The target was a bacterial VOC domain-containing protein: MIFEHFALNVTDIGQVVDWYCKNLGLTIVSEQKAAPFMTFLADGTGRVVLELYSRDDAAKRNFEAEHPLTFHVAFVSADAQKDKERLVAQGATFFEEVHKPDGSHLIMLRDPWGMPLQLCQRTEKF

Starting nanobody, numbered sequentially along the chain: QVQLVESGGGLVQAGGSLRLSCAASGRTFGIKRIGWFRQAPGKERDIVAAISAKGDVTYYADSVKGRFTISRDNAKNTVYLQMNSLKPEDTAVYYCNAITRDSERGRLDYSWGQGTQVTVSS

The two are predicted to dock like this:
């Protein structure tokens, strides 16, 4: 089994897609021009990792009511401090950061809609 | 729409203090965050500090942490930036920014003030 994607049901999907592409470097692989606006986003390797849509027949999760350890998505960061400052300037919020004994720097943020995003600057990559 | 007006900039010697004010007016109920940004000549606009609408969450850039304090007066719809121990490197135009979010649509809107000059002489 190979991981294919995870999905989020969002409001104002055009702006969510734009923010993710501009700020997380994701690219559109497939998109629908009509509701539910199903959109597939690839990461910096070109692999699809995220599906977004805007559906009224499913709940839109209130991530701000949940602790980030309940659910989050993590991205590799070459410089977690700089990425934190850049993302917070673009509407992300800071939650918590950890400096591990091995020198890794992990920063938990929320995107502007509350979805937890973790920046992982690891001393030894996974 | 949200309108933002900055005040309190000026010329100050290194080690001195200034207090910036950002007065918000218009549709202020949708504000989720007010922040201070600064732009030195030839550089990009960088975040300095931010405060949530409720005042319960604050953020500071590492370069100002311990020297600057952001606060909010909800009765006046005004956010303050107290700047202490000023350095020549703090010289910039300081801008106030508001992020508003429509709870039904999730739309984010960014509103900017006109900016106020802060000059710190050595």

All structures and outcomes described here were computed with a structural model, so they are plausible predictions that no measurement has verified.

## Mutant 1: R33Y+Y110H

The double mutant R33Y+Y110H was expected to be a much weaker binder than the starting design, which remained the parent. Binder Arg33 in CDR1 and Tyr110 in CDR3 had hydrogen-bonded to the target backbone at Val88 and Gln90, respectively. The mutant could not be placed reliably on the target, and this pair alone did not show which substitution was responsible.

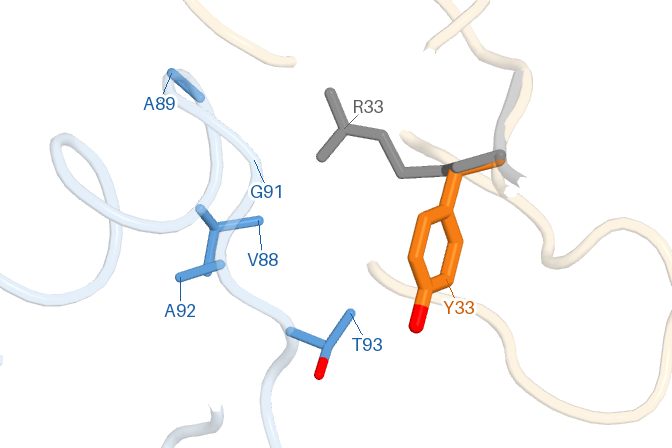
R33Y laid onto the parent's pose, with the old side chain in gray, the new one in orange and target residues including Val88, Ala89 and Gly91 in blue. These views use one predicted model apiece and draw its polar contacts as dashes; the description keeps to bonds found in a majority of the models.

## Mutant 2: R33Q

With R33Q alone, the nanobody was expected to be a weaker binder, and the parent was retained. Glutamine can donate hydrogen bonds, but it lacks the charge and length of the arginine that had reached the backbone of target Val88. Its own contacts were unknown because the modelled complex was uncertain.

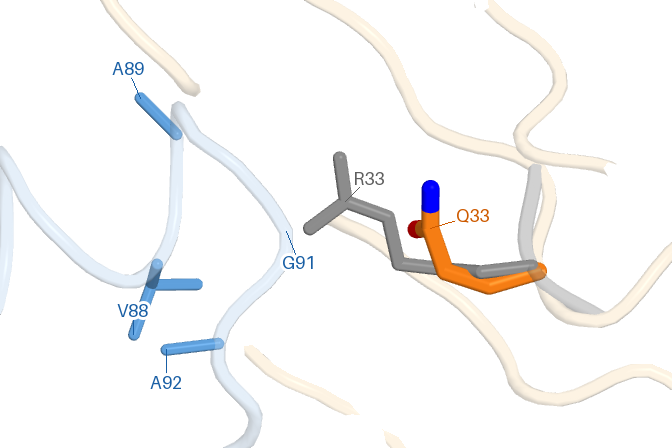
R33Q overlaid on the parent's pose beside target Val88, Ala89, Gly91 and Ala92.

## Mutant 3: I99R

The CDR3 substitution I99R gave what was expected to be a much weaker binder, and it was dropped. Binder Ile99 had only grazed target Gly91. A long, charged side chain may have been hard to accommodate there, although no dependable binding geometry emerged to support this.

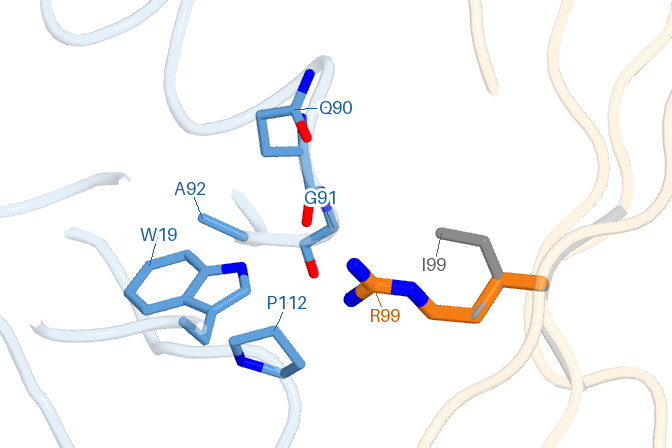
I99R overlaid on the parent's pose near target Trp19, Gln90, Gly91 and Pro112.

## Mutant 4: G106Q

G106Q, also in CDR3, was expected to make a much stronger binder, and this mutant became the parent. The backbone of binder Gly106 had hydrogen-bonded to target Trp113, whereas Gln106 merely brushed target Asp12. Binder Arg101 exchanged its salt bridge with target Glu64 for one with Asp12 and gained a hydrogen bond to Thr11. Binder Arg105 lost its backbone hydrogen bonds to target Thr11 and Asp12.

The glutamine's own contact did not explain so large a gain. Replacing a flexible glycine may have favored a loop shape better suited to the target.

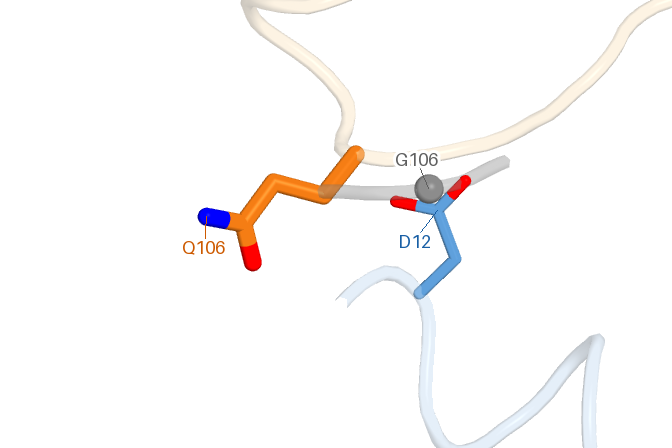
G106Q beside target Asp12, with the previous binder laid onto the new pose.

## Mutant 5: Y110H

On its own, Y110H was expected to yield a much weaker binder, so Tyr110 stayed. The tyrosine had hydrogen-bonded to the backbone of target Gln90, a distance the shorter histidine may have been unable to span, though the mutant's placement was unreliable. This suggested that Y110H had contributed to the result of mutant 1, without clearing R33Y.

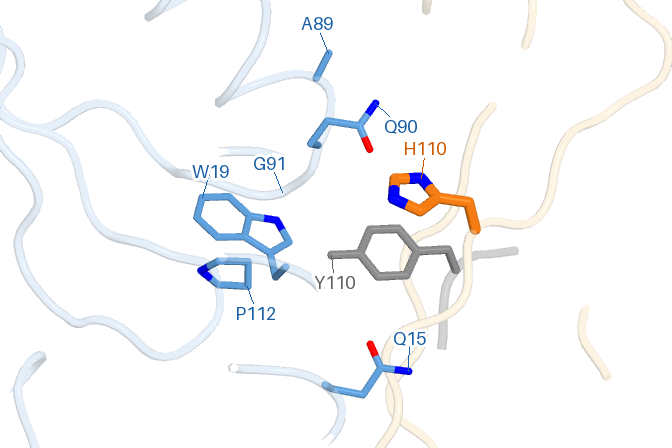
Y110H among target Gln15, Trp19, Gln90 and Pro112.

## Mutant 6: L108N

The L108N mutant was expected to be about as strong a binder as the parent and was not carried forward. In CDR3, Leu108 had rested against target Pro112 and Trp113 while its backbone hydrogen-bonded to Gln15. The mutant sat differently on the target, with Asn108 still against Pro112 and now hydrogen-bonded to the backbone of Gly91. The new polar contact may have offset those lost.

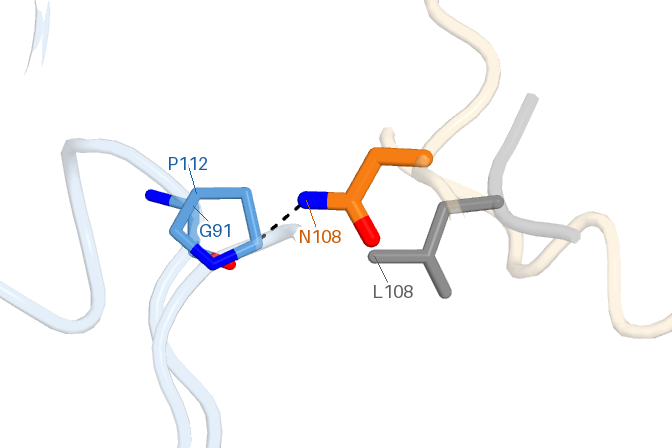
L108N with target Gly91 and Pro112, the previous binder superimposed on the new pose.

## Mutant 7: R101E

Reversing a CDR3 charge with R101E was expected to produce a much weaker binder, and the parent was kept. Binder Arg101 had formed a salt bridge with target Asp12 and a hydrogen bond with Thr11. The mutant had no well-defined placement, but a glutamate would probably have been repelled by Asp12, as well as by the arginine's earlier partner, Glu64.

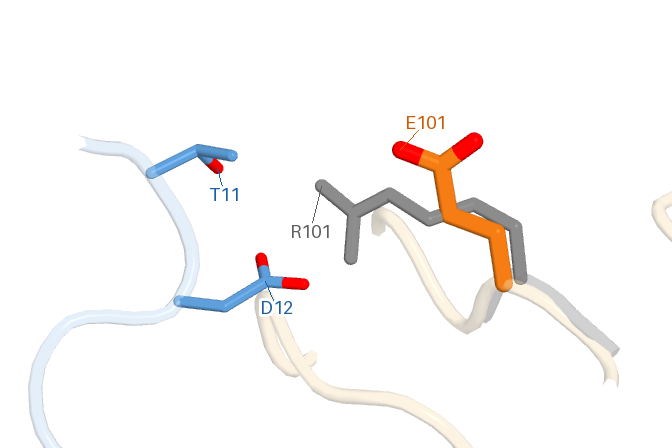
R101E overlaid on the parent's pose next to target Thr11 and Asp12.

## Mutant 8: V57Y+R107S

V57Y+R107S was expected to be a much weaker binder, and neither substitution was kept. In the parent, Val57 in CDR2 had made no consistent target contact, and Arg107 in CDR3 had only skimmed target Asp12 and Gln15. These faint contacts did not explain the loss. The mutant complex was uncertain, and the effects of added bulk and lost charge could not be separated.

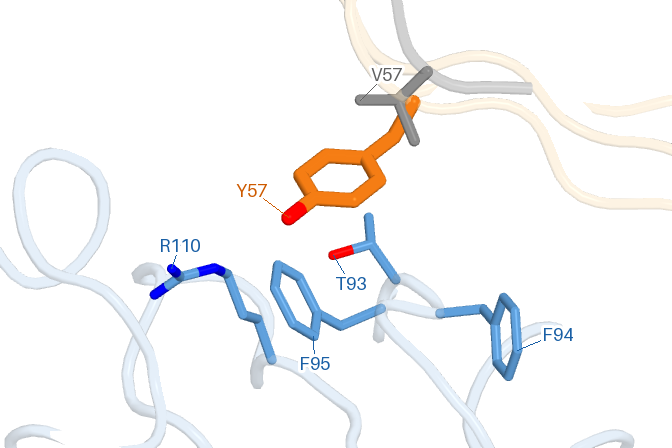
V57Y near target Thr93, Phe94, Phe95 and Arg110.

## Mutant 9: I99N

With I99N, a much weaker binder was expected, so Ile99 remained. Asn99 lightly touched target Gln90 as well as Gly91, and the nanobody shifted. Binder Lys32 gained a salt bridge with target Glu64, and binder Arg33 moved its hydrogen bond from the backbone of target Val88 to that of Ala89, against which it also packed. In the binder framework, Phe37 lost contact with target Ala89, and Ile47 with Val88.

Since both arginine and asparagine fared badly, position 99 seemed to favor a nonpolar side chain despite its modest contact.

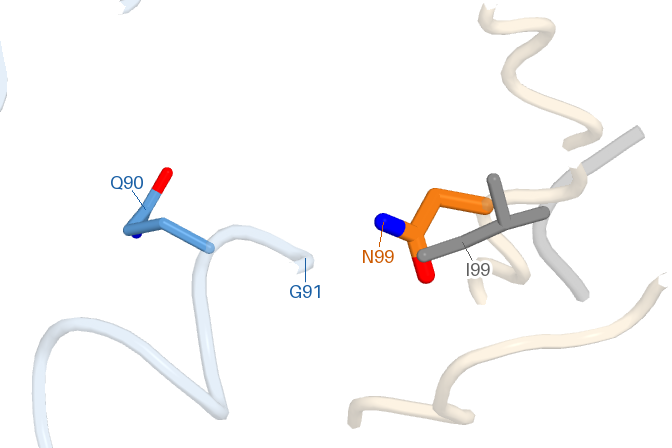
I99N beside target Gln90 and Gly91.

## Mutant 10: R33S

R33S was expected to give a stronger binder and joined G106Q in the parent. Where Arg33 had hydrogen-bonded to the backbone of target Val88, Ser33 bonded to that of Ala89. The nanobody shifted, so that its Lys32 formed a salt bridge with target Glu64 and lay against Gly91, while its Ala50 met target Ala89. Framework Phe37 and Ile47 lost their packing against the target's Val88–Ala89 patch.

A small hydroxyl side chain may have let CDR1 settle against this helix end while preserving a hydrogen bond. Mutant 9 had shared several of these contact changes, so the Glu64 salt bridge alone did not guarantee improvement.

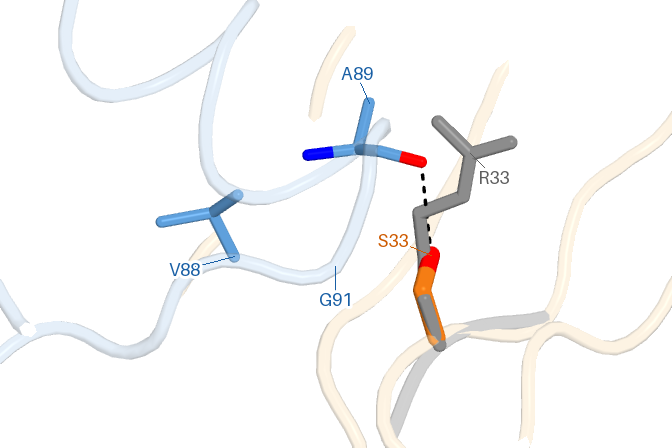
R33S with target Val88, Ala89 and Gly91, the previous binder laid onto the new pose.

## Mutant 11: K32E

The CDR1 mutant K32E was expected to be a much weaker binder and was set aside. Glu32 lost the lysine's salt bridge with target Glu64 and its packing against Gly91, and only just reached Thr93. Elsewhere, binder Val57 lost contact with target Phe94, and a new salt bridge between binder Asp62 and target Lys82 did not compensate. Repulsion from Glu64 was a likely cause.

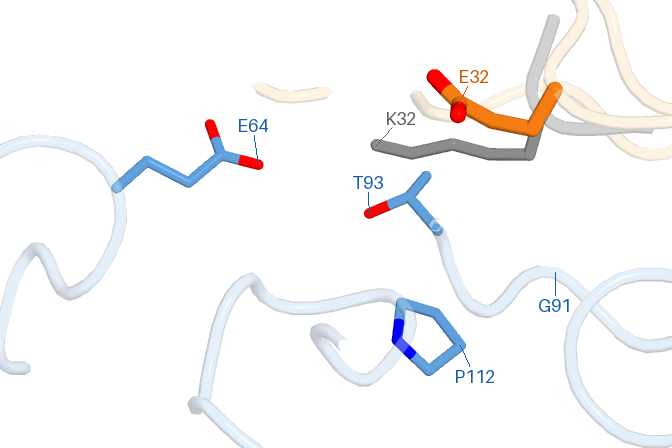
K32E among target Glu64, Gly91, Thr93 and Pro112.

## Mutant 12: V57T

V57T was expected to make neither a stronger nor a weaker binder, leaving the parent unchanged. By this stage, binder Val57 lay against target Lys84, Glu85, Val88 and Phe94. Threonine kept all but the Phe94 contact, suggesting that its similar branched shape was enough here.

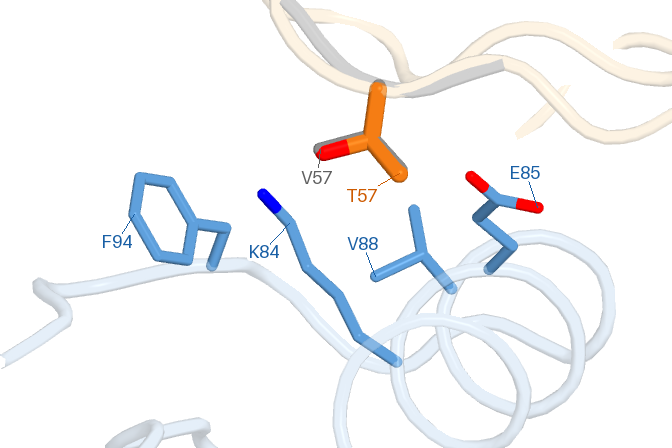
V57T against target Lys84, Glu85, Val88 and Phe94.

## Mutant 13: L108Y

Introducing L108Y was expected to give a much weaker binder, and leucine was retained. Binder Leu108 had nestled against target Gln15, Pro112 and Trp113, with its backbone hydrogen-bonded to Gln15. No trustworthy arrangement was found for the mutant. Because asparagine had been tolerated in an earlier parent, the ring's bulk seemed a likelier problem than its polar hydroxyl.

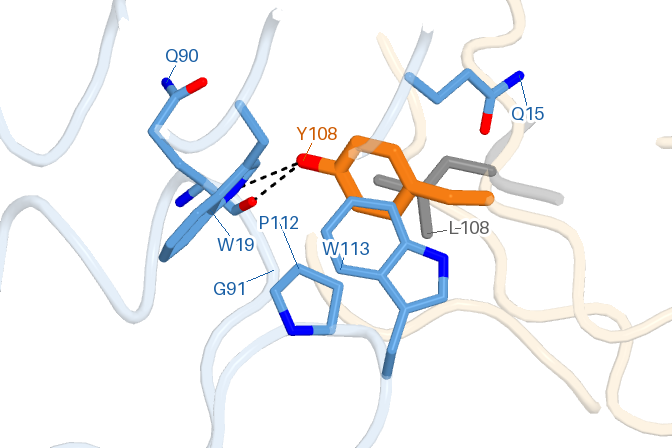
L108Y surrounded by target Gln15, Trp19, Pro112 and Trp113.

## Mutant 14: S33I

The S33I mutant was expected to be a weaker binder and was not adopted. Ile33 packed against target Val88 and Ala89 but lost the serine's hydrogen bond to the Ala89 backbone, and binder Lys32 no longer rested on target Gly91. Nonpolar contact apparently did not make up for the missing hydroxyl and extra bulk.

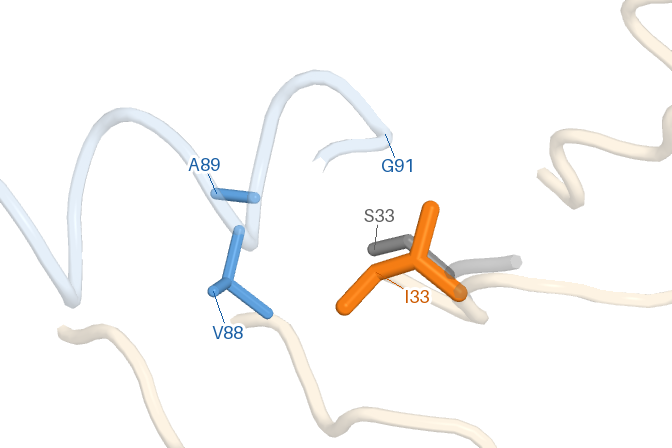
S33I beside target Val88, Ala89 and Gly91.

## Mutant 15: K32L+S33T

Together, K32L+S33T were expected to make a stronger binder, and both were kept. Binder Leu32 gave up the salt bridge with target Glu64, stayed against Gly91 and added contact with Pro112. Binder Thr33 hydrogen-bonded to the backbone of target Val88 instead of Ala89, while packing against Ala89. Binder Arg101 also gained a hydrogen bond to the backbone of target Trp113.

The pair may have helped by adding nonpolar contact while retaining a hydroxyl at position 33, but neither substitution could be credited separately.

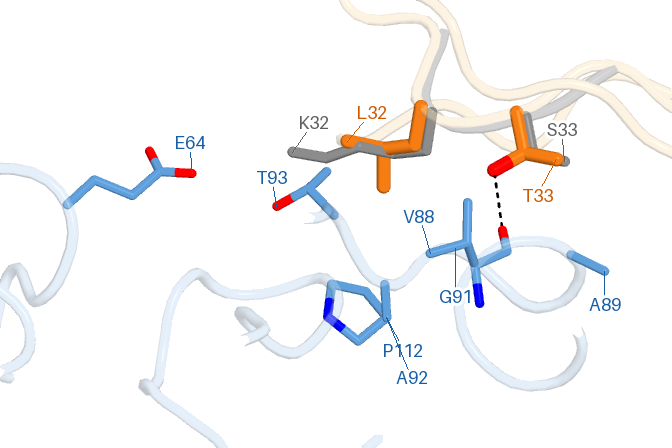
K32L+S33T with target Glu64, Val88, Ala89, Gly91 and Pro112.

## Final design

The best design carried K32L+R33T+G106Q and was expected to be a much stronger binder than the starting nanobody: QVQLVESGGGLVQAGGSLRLSCAASGRTFGILTIGWFRQAPGKERDIVAAISAKGDVTYYADSVKGRFTISRDNAKNTVYLQMNSLKPEDTAVYYCNAITRDSERQRLDYSWGQGTQVTVSS

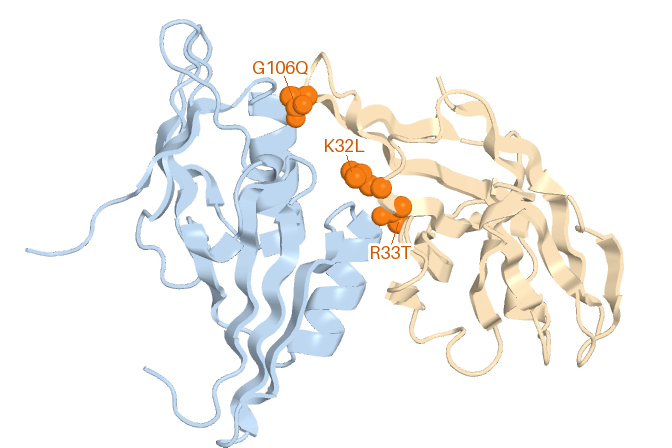
The whole final complex, with the target in pale blue, the binder in pale orange and the side chains changed from the start as orange spheres.

## What the predictions favored

On the target's Lys84–Gln90 helix, the predictions favored close packing by binder Thr33, Ala50, Val57 and Tyr59. Position 33 did best with a small hydroxyl side chain that could bond to the target backbone, and position 57 accepted valine or threonine. Around target Gly91, position 99 preferred isoleucine to the polar alternatives tried, while position 32 accommodated lysine or, alongside Thr33, leucine.

CDR3 carried the rest of the modelled interface. Glutamine was favored over glycine at position 106, where it ultimately lay against target Thr11 and bonded through its backbone to Trp113. Positive side chains suited the target's acidic residues, with binder Arg101 finally paired with Glu64 and binder Arg107 with Asp12. A medium-sized side chain at position 108 fitted against target Pro112. Tyrosine was preferred to histidine at position 110, although it was not among the main final contacts.

The predictions argued against negative charge at binder positions 32 and 101, glutamine or isoleucine at 33, arginine or asparagine at 99, and a bulky ring at 108.